Engineer: The target is the bacterial large ribosomal subunit protein uL24, with this sequence: MSNMKLKKGDIVMVIAGKEKGKTAKIVRVLRDENRVLLDGLNLVKRHRRADRQGKKGQIVDLPQPLHASNVMIVDPKSGKPSRIKITRGKDGARERVAVKSGEKIK

The starting minibinder is: GEEDERILDEFAKRLEEILWEADDDDDLRRLIREVFEEFVGRAPRLRERIKEAIREFVDFYPPMLSRAIREVFEEIRRR

In silico complex, binder last:
């Protein structure tokens, strides 16, 4: 079981590889593989065949997963990449906090 | 007939929607099973065609699917 603290909707920065320095929103978390899908990054082209209704075939861009170690959350206060810490809120509920600023991540 | 094709198109659209709406693999697994059962319940006569639509979906989206999700589709194909 991975120790994934990232969630759909998080804004992250790619910190290694071809897309380094770019930011994107997480579309989905692949927890079993410790990977994430990012909106608009790490794309491959796929040819969609014409379907049974006669729609034309088309080329679409699909995101490929990235390993979670290659991204970091973007601190909502500073705008810079940060690690995530789990804390307890007033009601005892778990909260995610950007370590760099202490700012809560929704 | 025409109603059958409409139902199959709705199914394919629903799979595509949950692919983008699911929060994680656990959520996606649950939603895939729910959509399959919903549509087979609505049109039991289309069970095998619904399974074929699943195969087409899996063939198109491999970059976005984890191994666990592909296993759910294989499970469904055997039902």
């Amino acid at each position: 079981m991975s120790n994934m603290k990232l969630k759909k909707g998080d804004i992250v920065m790619v910190i290694a590889g071809k897309e380094k320095g770019k930011t994107a929103k997480i579309v989905r978390v692949l927890r079993d593989e410790n990977r994430v899908l990012l909106d608009g990054l790490n794309l491959v082209k796929r040819h969609r065949r014409a379907d049974r209704q006669g729609k034309k075939g088309q080329i679409v861009d699909l995101p490929q997963p990235l390993h979670a170690s290659n991204v970091m959350i973007v601190d909502p206060k500073s705008g810079k990449p940060s690690r995530i810490k789990i804390t307890r809120g007033k009601d005892g509920a778990r909260e995610r906090v950007a370590v760099k600023s202490g700012e809560k991540i929704k | 007939g025409e109603e059958d094709e409409r139902i199959l198109d709705e199914f394919a659209k629903r799979l595509e929607e949950i692919l983008w709406e699911a929060d994680d693999d656990d959520d996606l697994r649950r939603l895939i099973r729910e959509v399959f059962e919903e549509f087979v319940g609505r049109a039991p006569r289309l069970r095998e065609r619904i399974k074929e639509a699943i195969r087409e979906f899996v063939d198109f989206y491999p970059p976005m699917l984890s191994r666990a999700i592909r296993e759910v589709f294989e499970e469904i194909r055997r039902r």

Analyst: All structures here are computed rather than measured, as is every judgment of whether binding rises, falls or holds.

Engineer: The binder's Glu5, in helix 1, forms a salt bridge with target Arg52. What's the likely effect of changing glutamate 5 to aspartate?

Analyst: Likely a loss in binding, so the starting design stays the reference. The variant has no reliable pose. Aspartate keeps the charge but is one carbon shorter, and may struggle to reach the arginine.

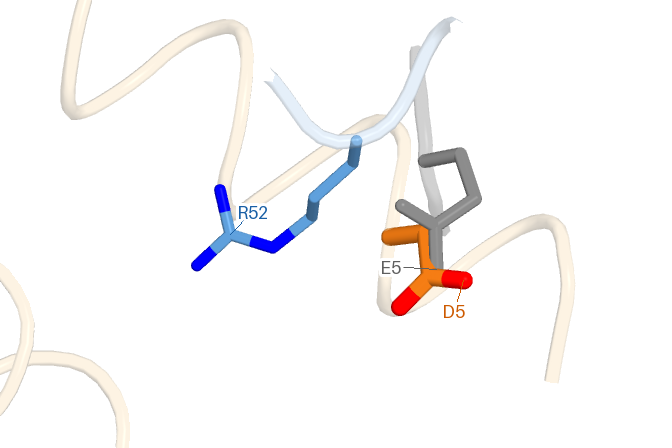
Glutamate 5 to aspartate near target Arg52, with the old side chain gray, the new one orange and target residues blue. The close-ups each come from a single predicted structure, whose polar contacts are dashed; the text follows the consensus of the predictions, so the two can differ.

Engineer: Binder Glu16 pairs with target Arg48, while Asp24, in a loop, touches target Val29 and pairs with Arg31. How would glutamate 16 to arginine plus aspartate 24 to threonine change engagement?

Analyst: They are predicted to weaken it, leaving the binder's placement uncertain. Both remove an acid facing an arginine, and one substitutes a like charge. Either could be responsible.

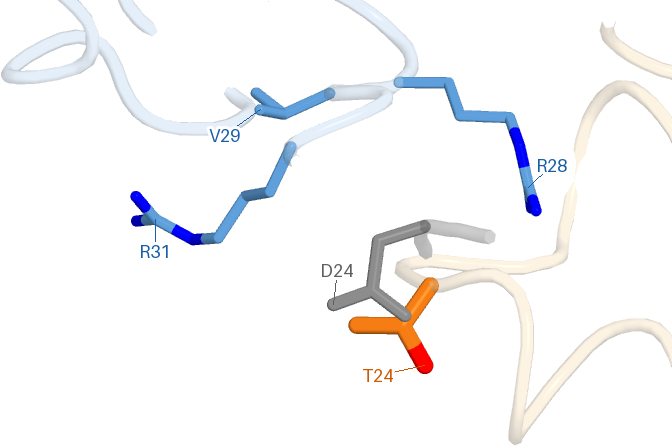
Aspartate 24 to threonine, with target Arg28, Val29 and Arg31.

Engineer: Binder Glu21 makes a backbone hydrogen bond with target Lys8. Phe60, in helix 3, lies against target Arg46, His47, Arg48, Val60 and Leu62. How would you describe the impact of glutamate 21 to arginine with phenylalanine 60 to tryptophan?

Analyst: Negative, most likely, and no convincing complex emerges. Tryptophan may be too bulky for that site, or the new arginine may repel the lysine.

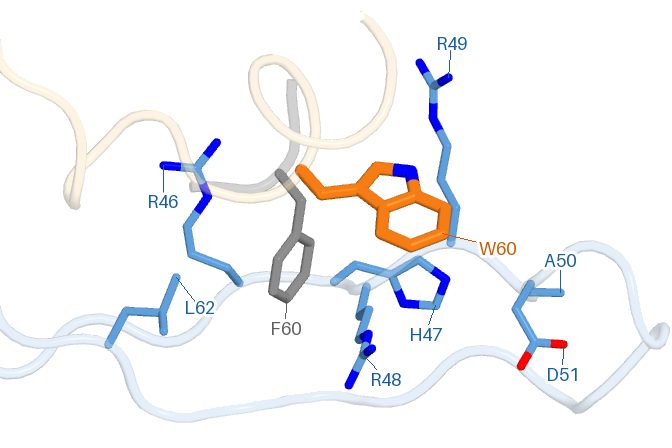
Phenylalanine 60 to tryptophan, with target Arg46 through Asp51 and Leu62.

Engineer: Binder Asp25, in helix 2, pairs with target Arg28, bonds backbone to backbone with Val29, touches Leu30 and sits near the like-charged Asp32. Is aspartate 25 to tyrosine a gain in affinity, combined with glutamate 16 to aspartate at the Arg48 salt bridge?

Analyst: No, predicted affinity drops, and the pose is doubtful. One salt bridge loses its acid and the other is left with a shorter one, which may outweigh any relief of repulsion.

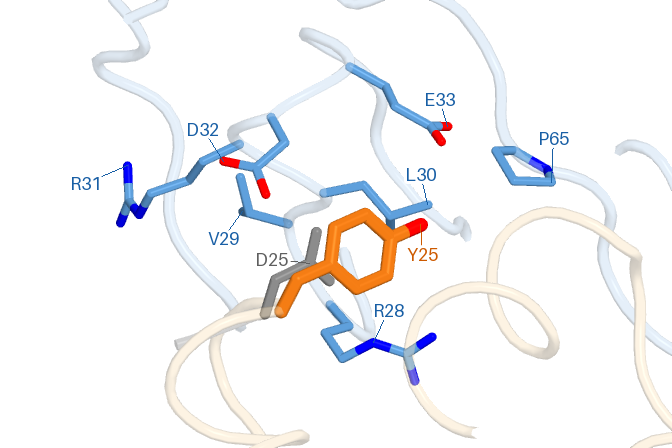
Aspartate 25 to tyrosine, overlaid on the earlier design's pose, with target Arg28 through Glu33 and Pro65.

Engineer: Ala68, in the binder's helix 4, only grazes target Asp32. Would alanine 68 to serine give a stronger or weaker binder?

Analyst: Stronger, by prediction, and this becomes the reference. Ser68 hydrogen bonds to Asp32, while binder Pro62 and Pro63 pick up contacts with target Arg46 and Gln64, respectively. The hydroxyl probably helps by giving the carboxylate a partner with little added bulk.

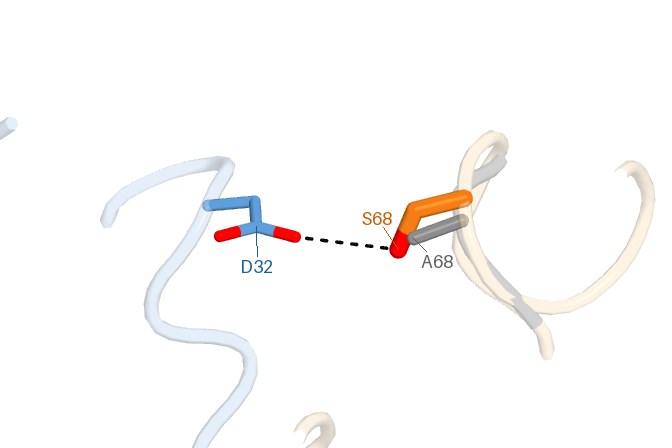
Alanine 68 to serine beside target Asp32.

Engineer: In the binder's loop, Ala22 brushes target Lys8, Val27 and Arg28, and Asp23 rests on Lys8 and shares a backbone hydrogen bond with Val29. What's the likely effect of alanine 22 to phenylalanine with aspartate 23 to lysine?

Analyst: Likely a large loss in binding, with no dependable pose. The ring could crowd the loop, and the new lysine could repel Lys8.

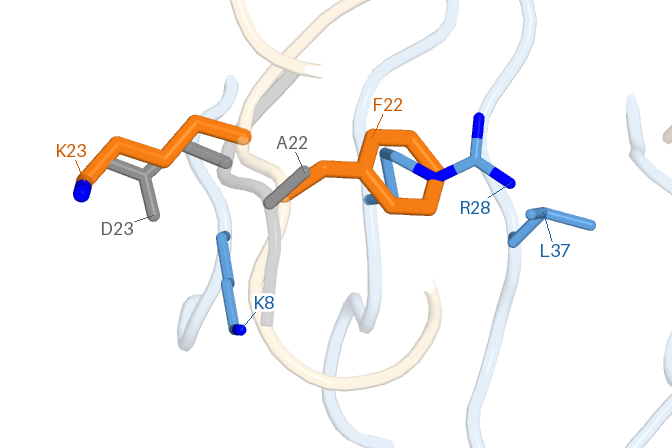
Alanine 22 to phenylalanine and aspartate 23 to lysine, overlaid on the earlier design's pose, with target Lys8, Arg28 and Leu37.

Engineer: Binder Asp9, in helix 1, hydrogen bonds to target Gln53. How would aspartate 9 to glutamate change engagement?

Analyst: Modelled engagement is about the same, and the edit isn't kept. Glu9 finds no lasting partner, and binder Pro63 leaves target Gln64. Neither lost contact seems to matter much.

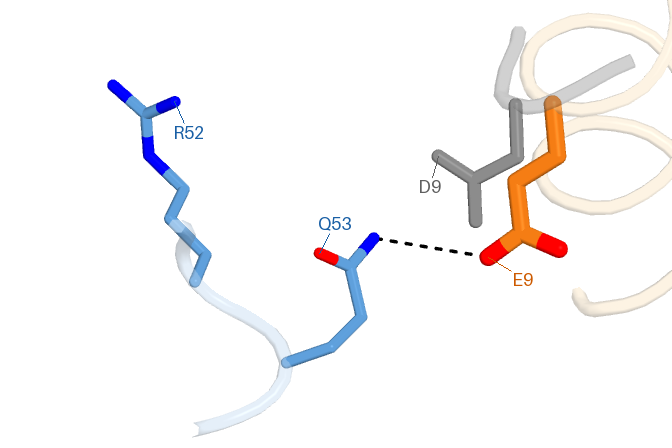
Aspartate 9 to glutamate, with target Arg52 and Gln53.

Engineer: In the current reference, binder Glu5 hardly reaches target Arg52, and Asp23 has its contacts with target Lys8 and Val29. What's the impact of glutamate 5 to asparagine with aspartate 23 to alanine?

Analyst: Strongly positive, most likely, and both carry forward into a new reference. Asn5 settles against Arg52, and Ala23 keeps both contacts. Binder Met64 gains contact with target Leu62, though binder Glu21, Pro62 and Pro63 each lose one. Alanine may suffice because the Val29 bond uses only backbone, but the contacts don't explain so large a gain, and neither edit can take sole credit.

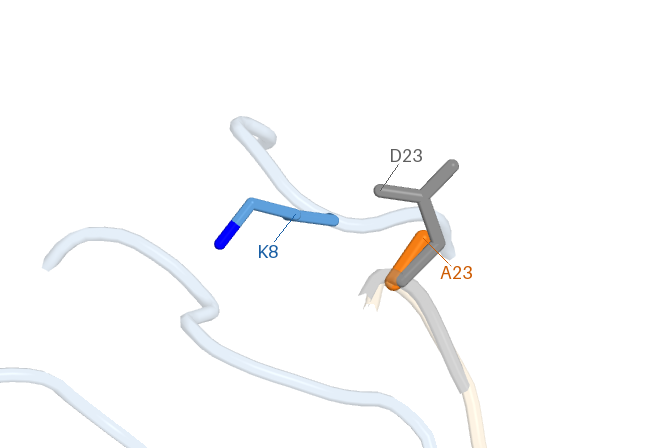
Aspartate 23 to alanine beside target Lys8.

Engineer: Arg42, in the binder's helix 2, has no persistent contact with the target. Does arginine 42 to lysine gain affinity?

Analyst: No, predicted affinity is essentially unchanged, and the reference stands. Lys42 also stays clear of the target, as might be expected for a conservative swap away from the interface. Binder Asn5 loses its contact with target Arg52 at no evident cost.

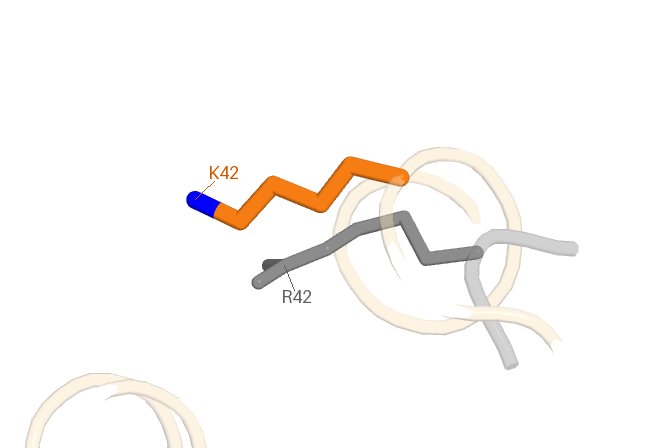
Arginine 42 to lysine, with no target residue close enough to draw.

Engineer: Binder Phe60 fills its site between target Arg46 and Leu62, and Arg67 makes a backbone hydrogen bond with target Glu33. Stronger or weaker with phenylalanine 60 to serine and arginine 67 to methionine?

Analyst: Much weaker, by prediction, and the binder can't be placed with confidence. Serine cannot replace the ring's broad packing surface, which is my main suspect, though losing a positive charge near Glu33 could contribute.

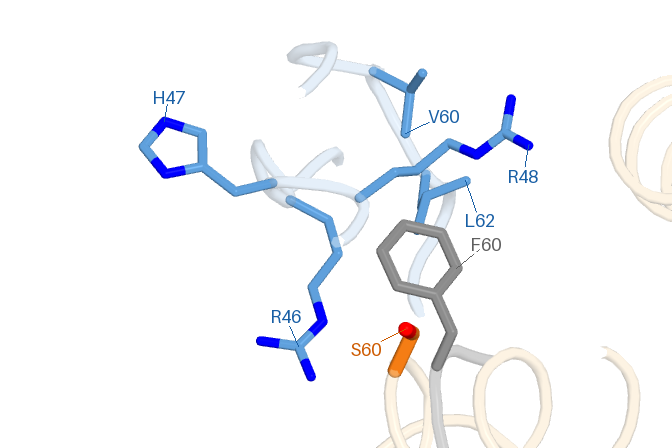
Phenylalanine 60 to serine, with target Arg46, His47, Arg48, Val60 and Leu62.

Engineer: Binder Glu21 now just skims target Lys8. Met64, in helix 3, nestles against target Leu37, Leu62 and Pro63 and makes a backbone hydrogen bond with Arg28. What's the likely effect of glutamate 21 to aspartate with methionine 64 to asparagine?

Analyst: Likely a steep loss in binding, with the pose unresolved. A short polar amide is probably a poor match for that hydrophobic patch, although the edit at 21 can't be excluded.

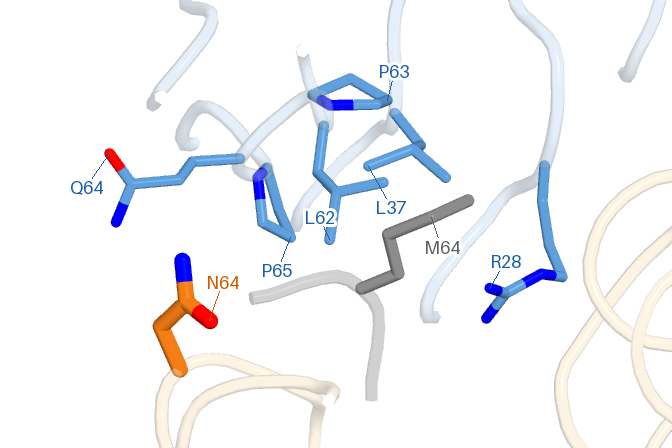
Methionine 64 to asparagine, overlaid on the earlier design's pose, with target Arg28, Leu37 and Leu62 through Pro65.

Engineer: Binder Asn5 leans on target Arg52, and Ala23 meets target Lys8 and Val29. How would asparagine 5 to glutamate with alanine 23 to glutamate change engagement?

Analyst: Predicted engagement weakens. Yet Glu5 forms a salt bridge with Arg52, Glu23 keeps both contacts, and binder Pro62 touches target Arg46 again. The contacts don't account for the loss, and an extra salt bridge is evidently no guarantee of improvement.

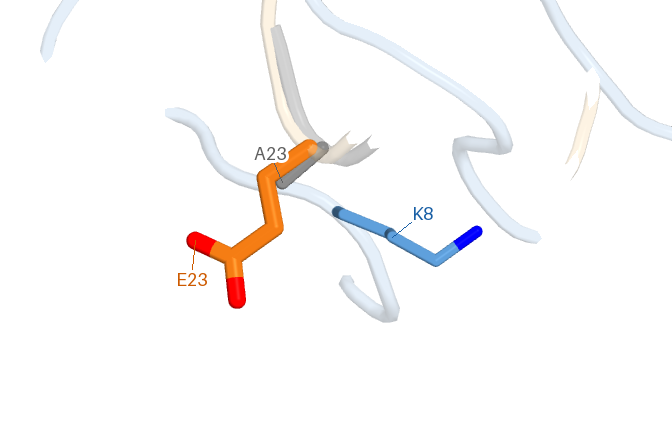
Alanine 23 to glutamate beside target Lys8.

Engineer: Binder Asp24 pairs with target Arg31 and touches Val29, and Met64 covers the patch around target Leu37. How would you describe the impact of aspartate 24 to isoleucine with methionine 64 to lysine?

Analyst: Very negative, most likely, with no trustworthy binding arrangement. Isoleucine cannot form the salt bridge, and lysine brings a charge to a greasy surface near target Arg28. Either mismatch might be enough.

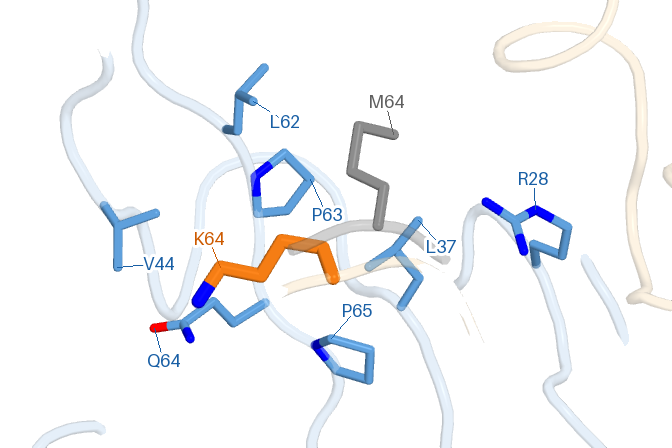
Methionine 64 to lysine, overlaid on the earlier design's pose, with target Arg28, Leu37, Val44 and Leu62 through Pro65.

Engineer: Binder Leu19 lightly touches target Arg28, while Tyr61 hydrogen bonds to target Arg48 and lies against Leu62. Does leucine 19 to glutamine with tyrosine 61 to phenylalanine gain affinity?

Analyst: No, computed affinity falls. Gln19 adds backbone and side-chain hydrogen bonds with Arg28, while Phe61 keeps the packing but loses the Arg48 bond. The missing hydroxyl may matter, or replacing leucine may loosen the binder's own packing.

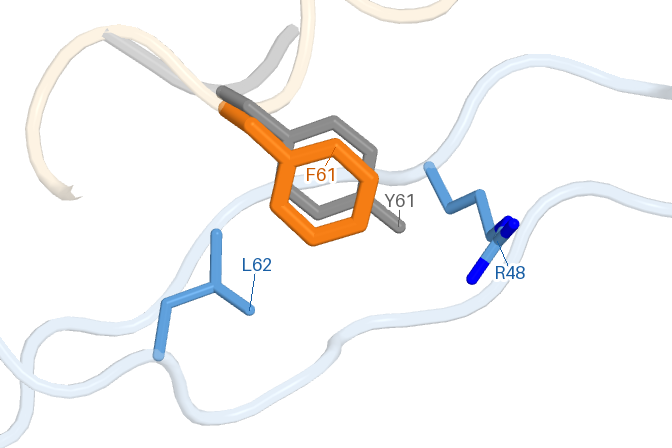
Tyrosine 61 to phenylalanine, with target Arg48 and Leu62.

Engineer: Binder Trp20 stacks against target Val27 and Pro63 and makes a backbone hydrogen bond with Lys8. Binder Arg29 pairs with target Asp32. Stronger or weaker with tryptophan 20 to methionine and arginine 29 to histidine?

Analyst: Far weaker, the predictions say. Met20 only brushes Lys8, and His29 holds on to nothing. Binder Asp24 and Asp25 lose their contacts with target Val29, and Asp25 its salt bridge with Arg28. New contacts from binder Leu19, Glu21 and Asp25 apparently can't compensate. The large ring and the salt bridge may together hold the intervening loop in place.

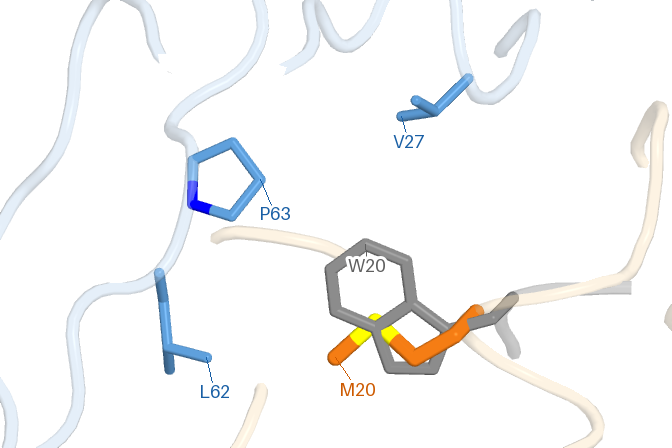
Tryptophan 20 to methionine, with target Val27, Leu62 and Pro63.

Engineer: What's the likely effect of aspartate 24 to glutamate alone, where the binder touches target Val29 and pairs with Arg31?

Analyst: Likely a large loss in binding, without a credible pose. The charge is preserved, so this loop seems to need aspartate's particular length and shape. That also fits the variants containing threonine or isoleucine here.

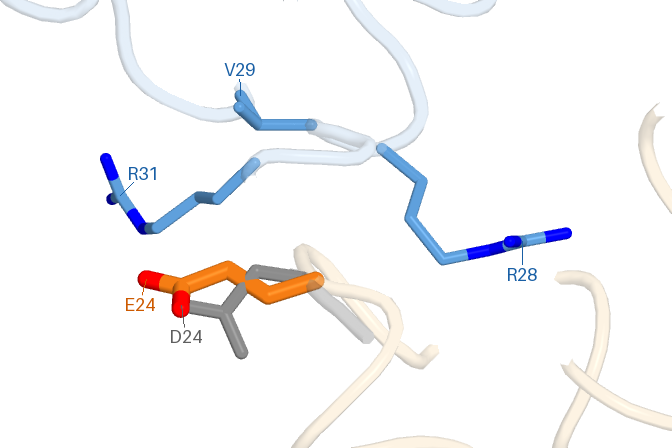
Aspartate 24 to glutamate, overlaid on the earlier design's pose, with target Arg28, Val29 and Arg31.

Engineer: Back to binder Asn5, against target Arg52, and Ala23, against target Lys8 and Val29. How would asparagine 5 to glutamine with alanine 23 to glutamine change engagement?

Analyst: It is expected to weaken sharply. Gln5 makes no stable contact, and Gln23 stays on Lys8 but loses the backbone bond to Val29. Binder Arg49 is no longer close to the like-charged Arg52, but that apparently isn't enough. A longer side chain at 23 may strain the loop, though both edits could contribute.

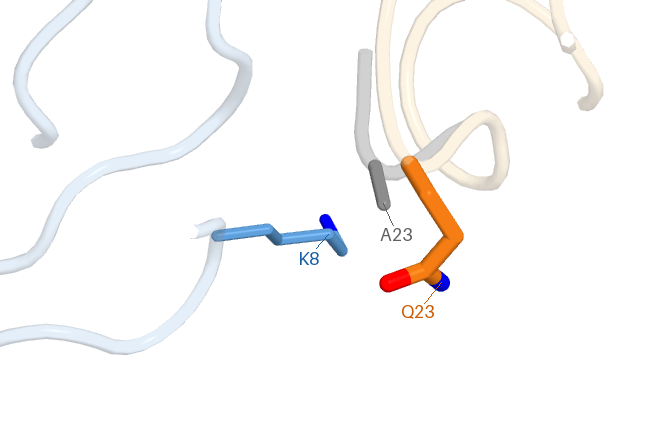
Alanine 23 to glutamine beside target Lys8.

Engineer: Binder Pro62, in helix 3, sits at the edge of contact with target Arg46, and Ile76, in helix 4, has no steady partner on the target. What's the impact of proline 62 to aspartate with isoleucine 76 to leucine?

Analyst: Positive, most likely, and both join the reference. Asp62 still only grazes Arg46 and Leu76 stays off the target, so direct contacts don't explain it. Attraction to that basic surface or a steadier binder fold might.

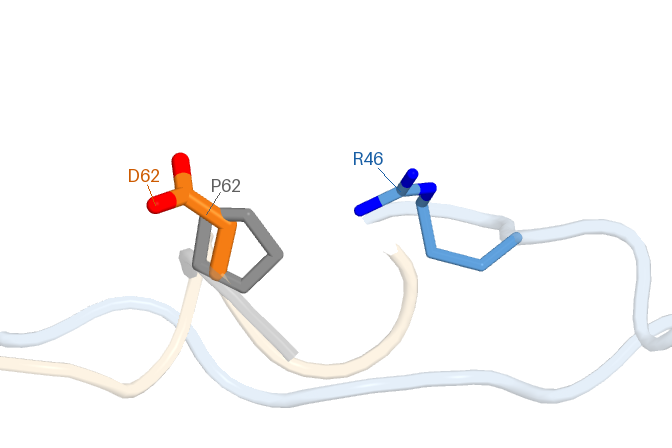
Proline 62 to aspartate near target Arg46.

Engineer: Binder Ala23 meets target Lys8 and Val29, and Asp25 engages target Arg28, Val29 and Leu30. Does alanine 23 to glutamate with aspartate 25 to glutamate gain affinity?

Analyst: No, predicted affinity declines. Glu25 keeps Arg28 and Leu30, but Glu23 hardly touches Lys8, and both backbone bonds to Val29 disappear. Binder Asp24 and Arg29 lose their salt bridges, while Glu21 and Ala22 gain backbone bonds with target Lys8. The longer side chains seem to shift the loop off the target's strand.

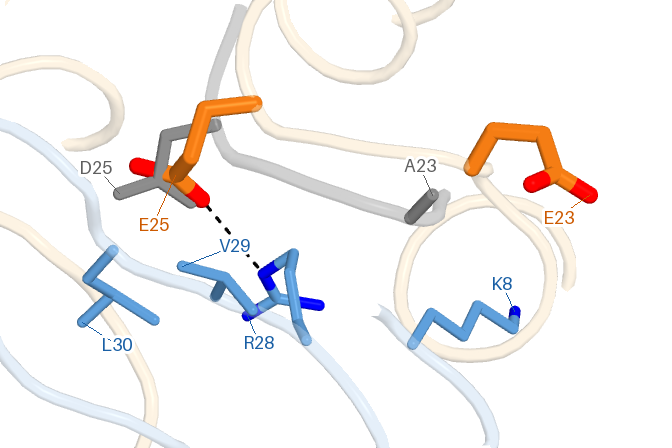
Alanine 23 to glutamate and aspartate 25 to glutamate, with target Lys8, Arg28, Val29 and Leu30.

Engineer: Which design comes out best overall?

Analyst: The one carrying Asn5, Ala23, Asp62, Ser68 and Leu76, predicted to bind far better than the start and modelled with a confident interface. Its sequence is: GEEDNRILDEFAKRLEEILWEAADDDDLRRLIREVFEEFVGRAPRLRERIKEAIREFVDFYDPMLSRSIREVFEELRRR

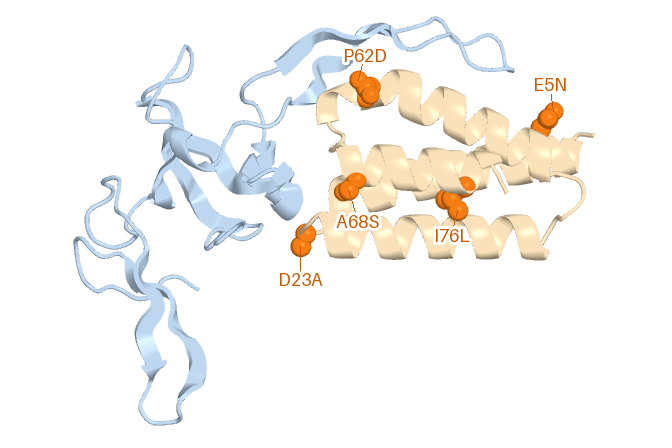
The whole final complex, with the target pale blue, the binder pale orange and side chains that differ from the start as orange spheres.

Engineer: What does this target want from a binder?

Analyst: The predictions favor hydrophobic anchors surrounded by well-fitted polar partners. The binder's anchors are Trp20 on target Val27 and Pro63, Phe60 between target Arg46 and Leu62, and Met64 on the patch around target Leu37. Binder Glu16 and Tyr61 engage target Arg48, while Arg29 and a small hydroxyl at 68 meet target Asp32.

They also favor short side chains in and beside the binder's loop: alanine at 23 and aspartates at 24 and 25, which hold the backbone against target Val29 and pair with Arg31 and Arg28. Asparagine at 5, aspartate at 62 and leucine at 76 belong to favored pairs of edits, and positions 9 and 42 tolerate conservative swaps.

The predictions argue against resizing the anchors or making them polar, adding positive charge beside the target's basic residues, and lengthening the loop's side chains. Most of that evidence comes from paired edits. The clearest single-edit lessons are to favor serine at 68 and to avoid even glutamate at 24.